Scientist: The target is a plasmid stabilization system protein from Cyanophyceae: MTFQVEITSIAEAQIEQAYQWYRDRNSEFADRWFRGLMNAIATLQEKPQRCSLAVEHEIFSKEVRQLLYGKTKNIHRVLFTVRGTTVYVLYVRHSAQAPLTVDDLESQTVESKLKNST

The starting binder is a nanobody, numbered sequentially along its chain: DVQLVESGGGLVQPGGSLRLSCAASGRTSSTYSMGWFRQAPGKEREFIGAISFTIGSAYYALSEKGRFTISRDNSKNTLYLQMNSLRPEDTAVYYCAAGEKRLIRNENSVDYWGQGTLVTVSS

Here is the predicted structure of the unmutated complex.
Amino acid sequence: MTFQVEITSIAEAQIEQAYQWYRDRNSEFADRWFRGLMNAIATLQEKPQRCSLAVEHEIFSKEVRQLLYGKTKNIHRVLFTVRGTTVYVLYVRHSAQAPLTVDDLESQTVESKLKNST
Amino acid sequence: DVQLVESGGGLVQPGGSLRLSCAASGRTSSTYSMGWFRQAPGKEREFIGAISFTIGSAYYALSEKGRFTISRDNSKNTLYLQMNSLRPEDTAVYYCAAGEKRLIRNENSVDYWGQGTLVTVSS
Repeated sequence: MTFQVEITSIAEAQIEQAYQWYRDRNSEFADRWFRGLMNAIATLQEKPQRCSLAVEHEIFSKEVRQLLYGKTKNIHRVLFTVRGTTVYVLYVRHSAQAPLTVDDLESQTVESKLKNST
Repeated sequence: DVQLVESGGGLVQPGGSLRLSCAASGRTSSTYSMGWFRQAPGKEREFIGAISFTIGSAYYALSEKGRFTISRDNSKNTLYLQMNSLRPEDTAVYYCAAGEKRLIRNENSVDYWGQGTLVTVSS
């Protein structure tokens, strides 16, 4: 069964922020990182539930899974949920960042809600 | 609204190359990404790849084997698809797509479609 993969506006913003951080340091690496990340996200088209539950699953009381992308100091957590036949990529965060909390969602929500509702 | 017009389709021999163009016009200021899909006879429309306007880098379907390159004219609202080493299996209608405030990956992420241009690869 093949799933549709959608990336939320919050996740897109996080991808752009991470890309810009890498680009300021090494643009060739940044381009490879972005292409590889988009490829990794695309693998969620097949068997997305092979990926482990994220710690955020407990915090939000809903199914949130993670896909790890990268190696060593450049690992990112792709946080997603599955609804029906669609995978929603909710967040893309560096592995060194603390798990999301309810407060983090509330602090992030005004602009993101507007983007998501359109 | 955004209007997308593809061009450059036609008949090409196996092993050949072809460059498709997509001209975007209208209210393009909120376009976040543009890309290419194709639909072979009797098959579902499939994603080929796209380019992010904010990042400026292209990304491709997992099945893409490096024969296709997506690029963009910096001074114009034109997207290109360079297709090399073409095979009969590449015969399809090729569609330009645009995502408004979205990175496109599938049909659900597309806000505007072109009408398509036919590419036929045969001897």

Colleague: All structures and binding outcomes here are computed predictions, not measurements.

Scientist: Can you help me understand how R105Y, in the binder's CDR3, affects recognition of the target?

Colleague: Predicted recognition suffers badly. Arg105 rests against the target's Ala42, but with tyrosine the binder has no reliable placement, so there are no new contacts to explain the drop. Arginine stays.

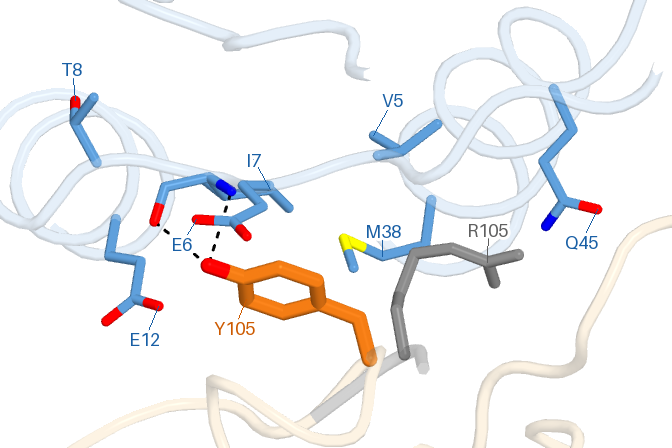
R105Y near target Val5, Met38 and Gln45, with the old side chain gray, the new one orange and target residues blue. Dashes in these pictures mark polar contacts in a single prediction; the text goes by what most predictions agree on, which may be fewer bonds.

Scientist: Would A58L, in CDR2, strengthen the grip?

Colleague: No, the modelled grip is far weaker. Ala58 only grazes the target's Arg35, and the leucine variant finds no clear binding position. There may be too little room for a larger side chain, so alanine remains.

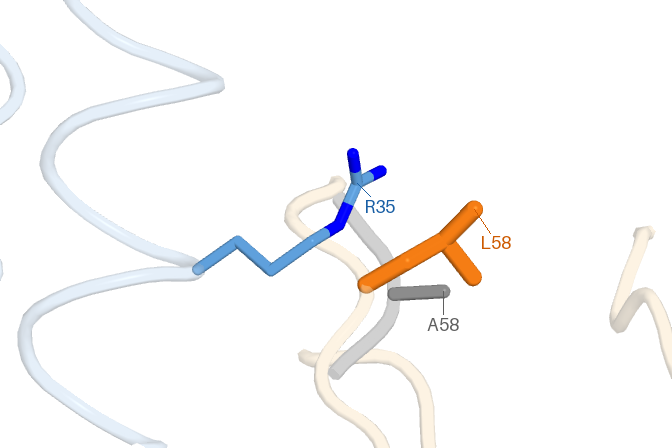
A58L laid onto the earlier design's pose, beside target Arg35.

Scientist: If the current lead acquires I55G, also in CDR2, which way does binding move?

Colleague: Steeply downward, in the prediction. Ile55 lies against the target's Tyr19 and Phe34, whereas the glycine variant cannot be placed with confidence. Removing the side chain probably uncovers those rings and loosens the loop.

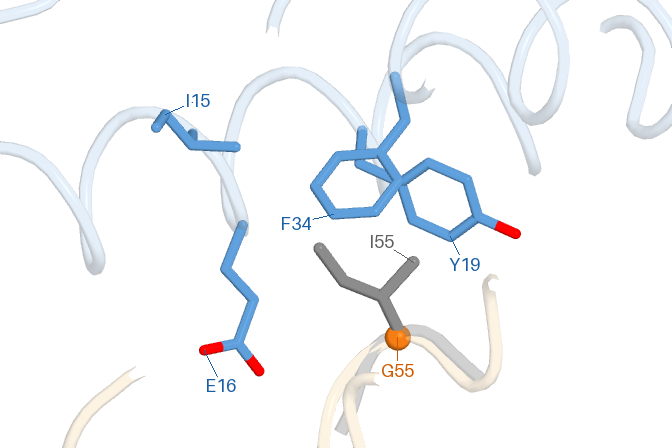
I55G overlaid on the earlier design's pose, with target Ile15, Glu16, Tyr19 and Phe34.

Scientist: Rate S57V in CDR2: helps, hurts, or neutral?

Colleague: It is predicted to help greatly, and this variant becomes the current lead. Ser57 hydrogen-bonds to the target's Asp31 and touches Phe34. Valine gives up that bond but nestles among Tyr19, Asp31, Phe34 and Arg35. Its branched, nonpolar side chain likely gains more from burial than serine does from its hydroxyl.

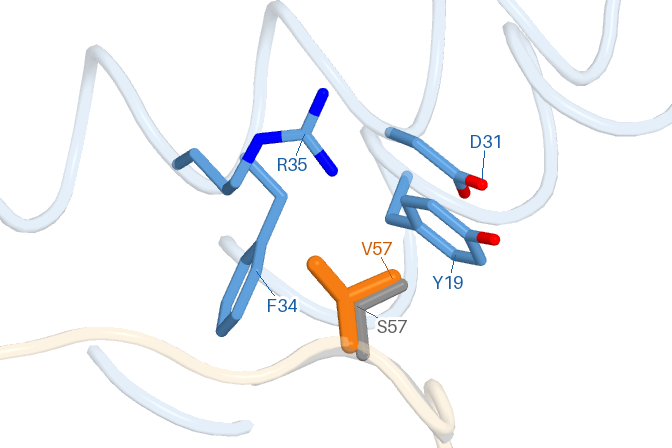
S57V among target Tyr19, Asp31, Phe34 and Arg35.

Scientist: Will T54Y, in the same loop, let the binder engage more strongly?

Colleague: No, it is expected to engage less strongly. Thr54 just brushes the target's Glu16, while tyrosine presses against it. Covering a carboxylate with a ring may displace water without enough compensation. Threonine stays.

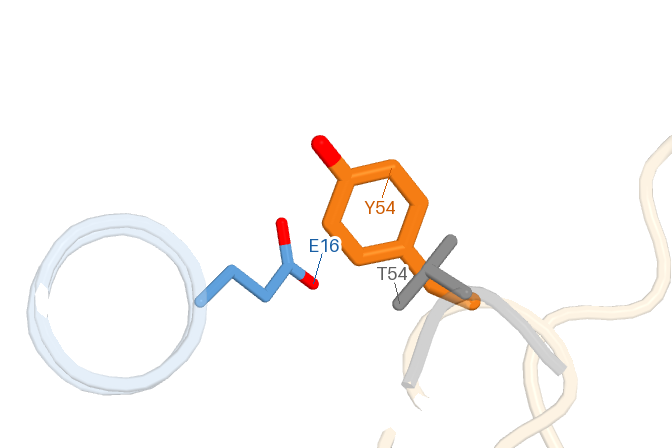
T54Y beside target Glu16.

Scientist: I wonder what N106R, in CDR3, does to recognition.

Colleague: Computed recognition suffers severely. Asn106 hydrogen-bonds to the backbone of Val5 in a target strand. Arginine instead lies against the neighbouring Glu6 and forms a salt bridge, while the binder's Asn108 loses its hydrogen bond to that glutamate. The new charge pair apparently cannot replace well-placed bonds from short amides.

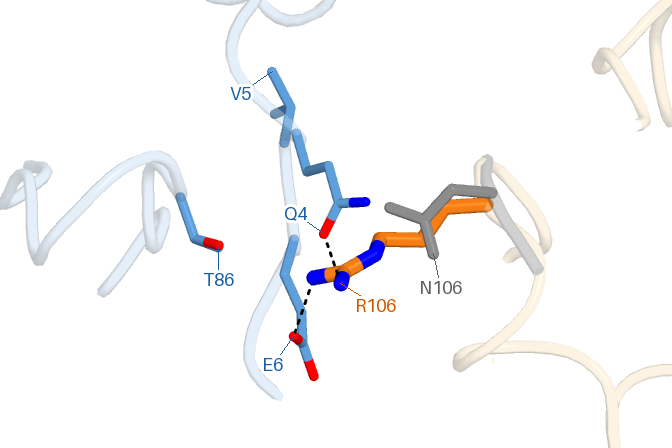
N106R with target Gln4, Val5, Glu6 and Thr86.

Scientist: Would L103H, also in CDR3, tighten the hold?

Colleague: No, it weakens the predicted hold. Both residues touch the target's Glu12 and bond to it through their own backbone, but histidine loses leucine's contact with target Met38. A polar ring seems a poorer partner for that greasy side chain.

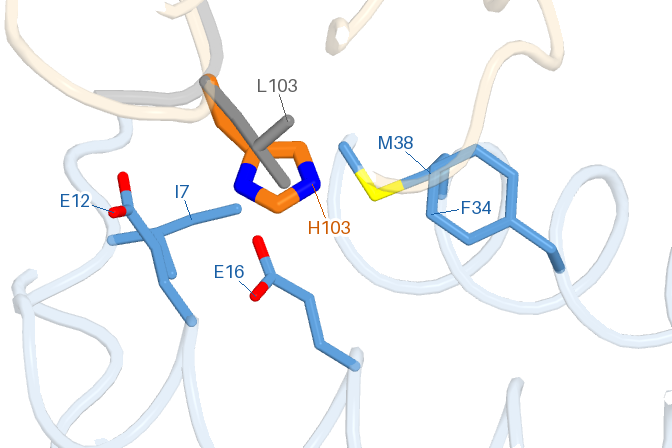
L103H near target Glu12, Phe34 and Met38.

Scientist: Suppose the current lead takes on V57E. Where does binding go?

Colleague: Sharply downward, by the prediction. Glutamate forms a salt bridge with the target's Arg35, but loses valine's contact with Tyr19 and brings negative charge close to Asp31. Repulsion and the cost of burying a charge probably outweigh the bridge. The binder's framework residue Leu62 also parts from target Asn39.

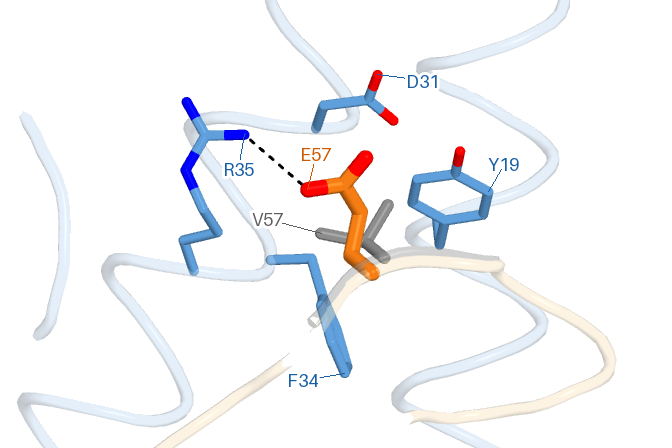
V57E with target Tyr19, Asp31, Phe34 and Arg35.

Scientist: Does L103F help, hurt, or make no difference?

Colleague: It helps predicted binding, and joins S57V in the current lead. Phenylalanine keeps leucine's backbone bond and its contacts with target Glu12 and Met38, and also reaches Ile7, Ile15 and Phe34. The larger ring appears to fill a hydrophobic hollow between the target's strand and helices. The binder's Lys101 and Arg102 also settle against target Glu12.

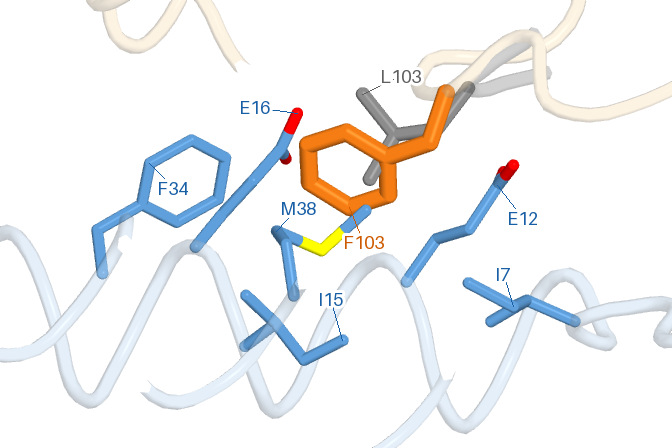
L103F among target Ile7, Glu12, Ile15, Phe34 and Met38.

Scientist: Will F53L, in CDR2, make the binder engage more strongly?

Colleague: No, modelled binding is about as strong. Neither residue keeps up a contact with the target, which probably explains why the swap matters so little. It is not carried forward.

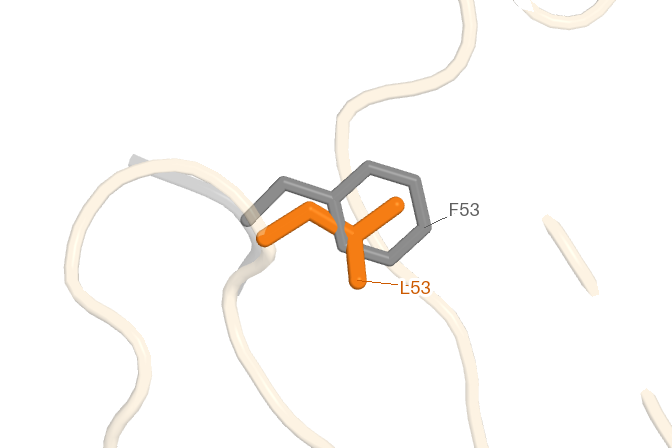
F53L, with no target residue near enough to draw.

Scientist: How does Y59A, further along CDR2, affect recognition?

Colleague: Recognition is predicted to suffer. Tyr59 spans the target's Phe34 and Met38, while alanine reaches only Met38, suggesting that the ring is useful cover for this patch. The binder's Arg105 also shifts, leaning on target Met38 but losing its bond to that residue's backbone and its contact with Ala42.

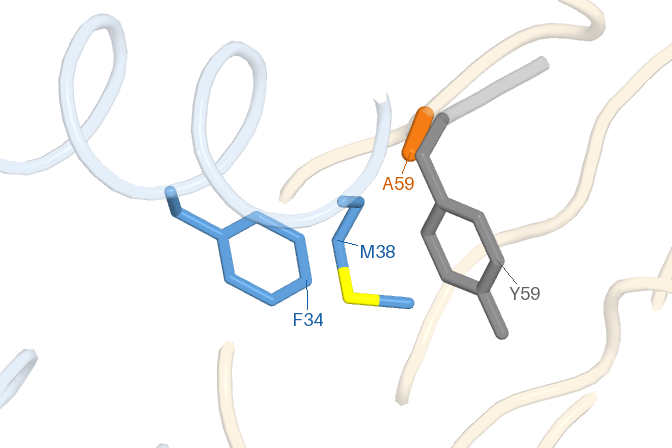
Y59A beside target Phe34 and Met38.

Scientist: Would F103G give a firmer grip?

Colleague: No, the computed grip is much weaker. Glycine keeps the backbone bond to target Glu12 but loses all the ring's packing. The binder's Lys101 also loses its salt bridge to target Glu12 and its bond to the Ile7 backbone. Together with the histidine and phenylalanine trials, this suggests that nonpolar bulk here anchors the loop.

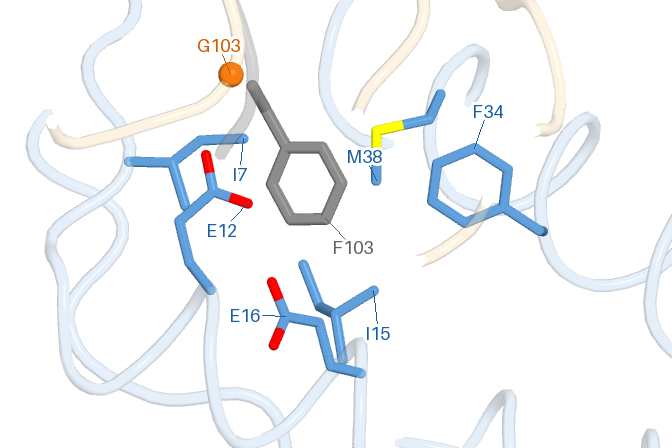
F103G with target Ile7, Glu12, Ile15, Phe34 and Met38.

Scientist: With V57L in the current lead, which direction would binding take?

Colleague: Probably neither, as the prediction stays about flat. Leucine retains valine's contacts with target Tyr19, Asp31 and Phe34, though not Arg35, and the binder's Asn108 gains packing against target Glu6. Either aliphatic residue seems to suit the site better than serine or glutamate. Valine stays.

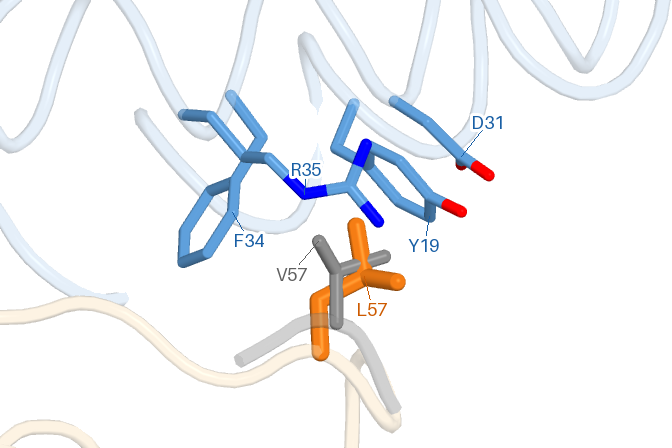
V57L near target Tyr19, Asp31, Phe34 and Arg35.

Scientist: How would you rate I55F: helpful, harmful, or neutral?

Colleague: Very harmful to predicted binding. Phenylalanine meets target Glu16, Tyr19 and Phe34, just as Ile55 does in the current lead, so the local contacts don't explain it. Elsewhere, target Glu12 loses its salt bridge with binder Lys101 and its bond to the Phe103 backbone. The bulkier ring may shift how the binder sits.

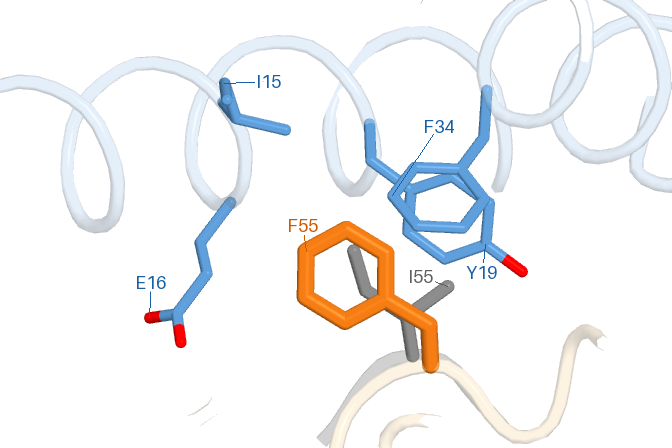
I55F among target Ile15, Glu16, Tyr19 and Phe34.

Scientist: Will R105F let the binder hold the target more strongly?

Colleague: No, it is expected to hold about as strongly, so arginine stays. In the current lead, Arg105 touches target Val5 and Ala42 and bonds to the Met38 backbone. Phenylalanine trades that bond for added packing against Ile7, Met38 and Ile41. Other changes may also cancel out: binder Ala58 gains a backbone bond to target Arg35, while binder Phe103 loses its own to target Glu12. Since a ring fits here, tyrosine's trouble may lie in its hydroxyl, although that trial uses the starting design.

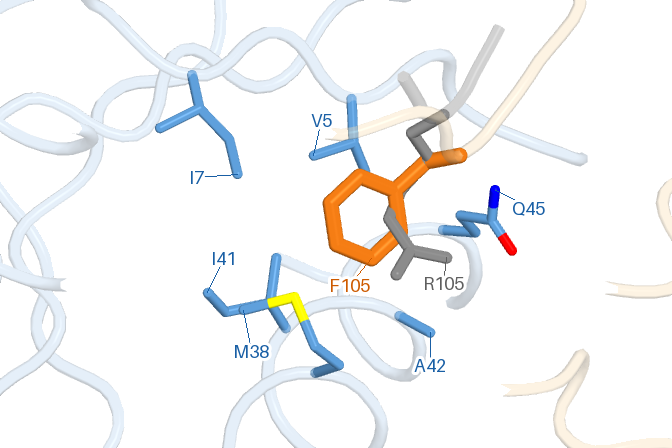
R105F with target Val5, Ile7, Met38, Ile41 and Ala42.

Scientist: Which design ranks highest overall?

Colleague: The one carrying S57V and L103F, which has a confidently modelled interface and is predicted to bind far better than the start: DVQLVESGGGLVQPGGSLRLSCAASGRTSSTYSMGWFRQAPGKEREFIGAISFTIGVAYYALSEKGRFTISRDNSKNTLYLQMNSLRPEDTAVYYCAAGEKRFIRNENSVDYWGQGTLVTVSS

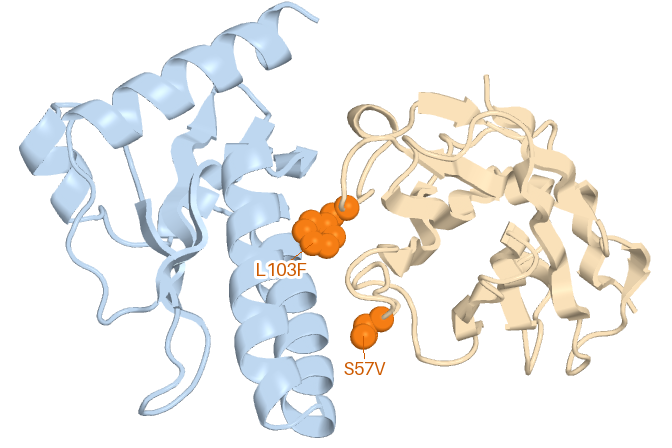
The whole final complex, with the target pale blue, the binder pale orange and the side chains changed by S57V and L103F as orange spheres.

Scientist: So what does this target want from a binder?

Colleague: The predictions favor well-fitted nonpolar side chains over the target's helical surface around Tyr19, Phe34 and Met38. On the binder, that means isoleucine at 55, valine or leucine at 57, tyrosine at 59 and phenylalanine at 103, with arginine or phenylalanine at 105. Around that core, they favor keeping the polar links from binder Lys101 and the Phe103 backbone to target Glu12, and from binder Asn106 and Asn108 to the target strand.

They disfavor stripping the side chains at binder positions 55, 59 or 103, placing serine or glutamate at 57, and putting histidine at 103 or tyrosine at 105. Added bulk at 54, 55, 58 and 106 also fares poorly. A larger side chain seems to pay only where it fills nonpolar space and leaves the surrounding bonds intact.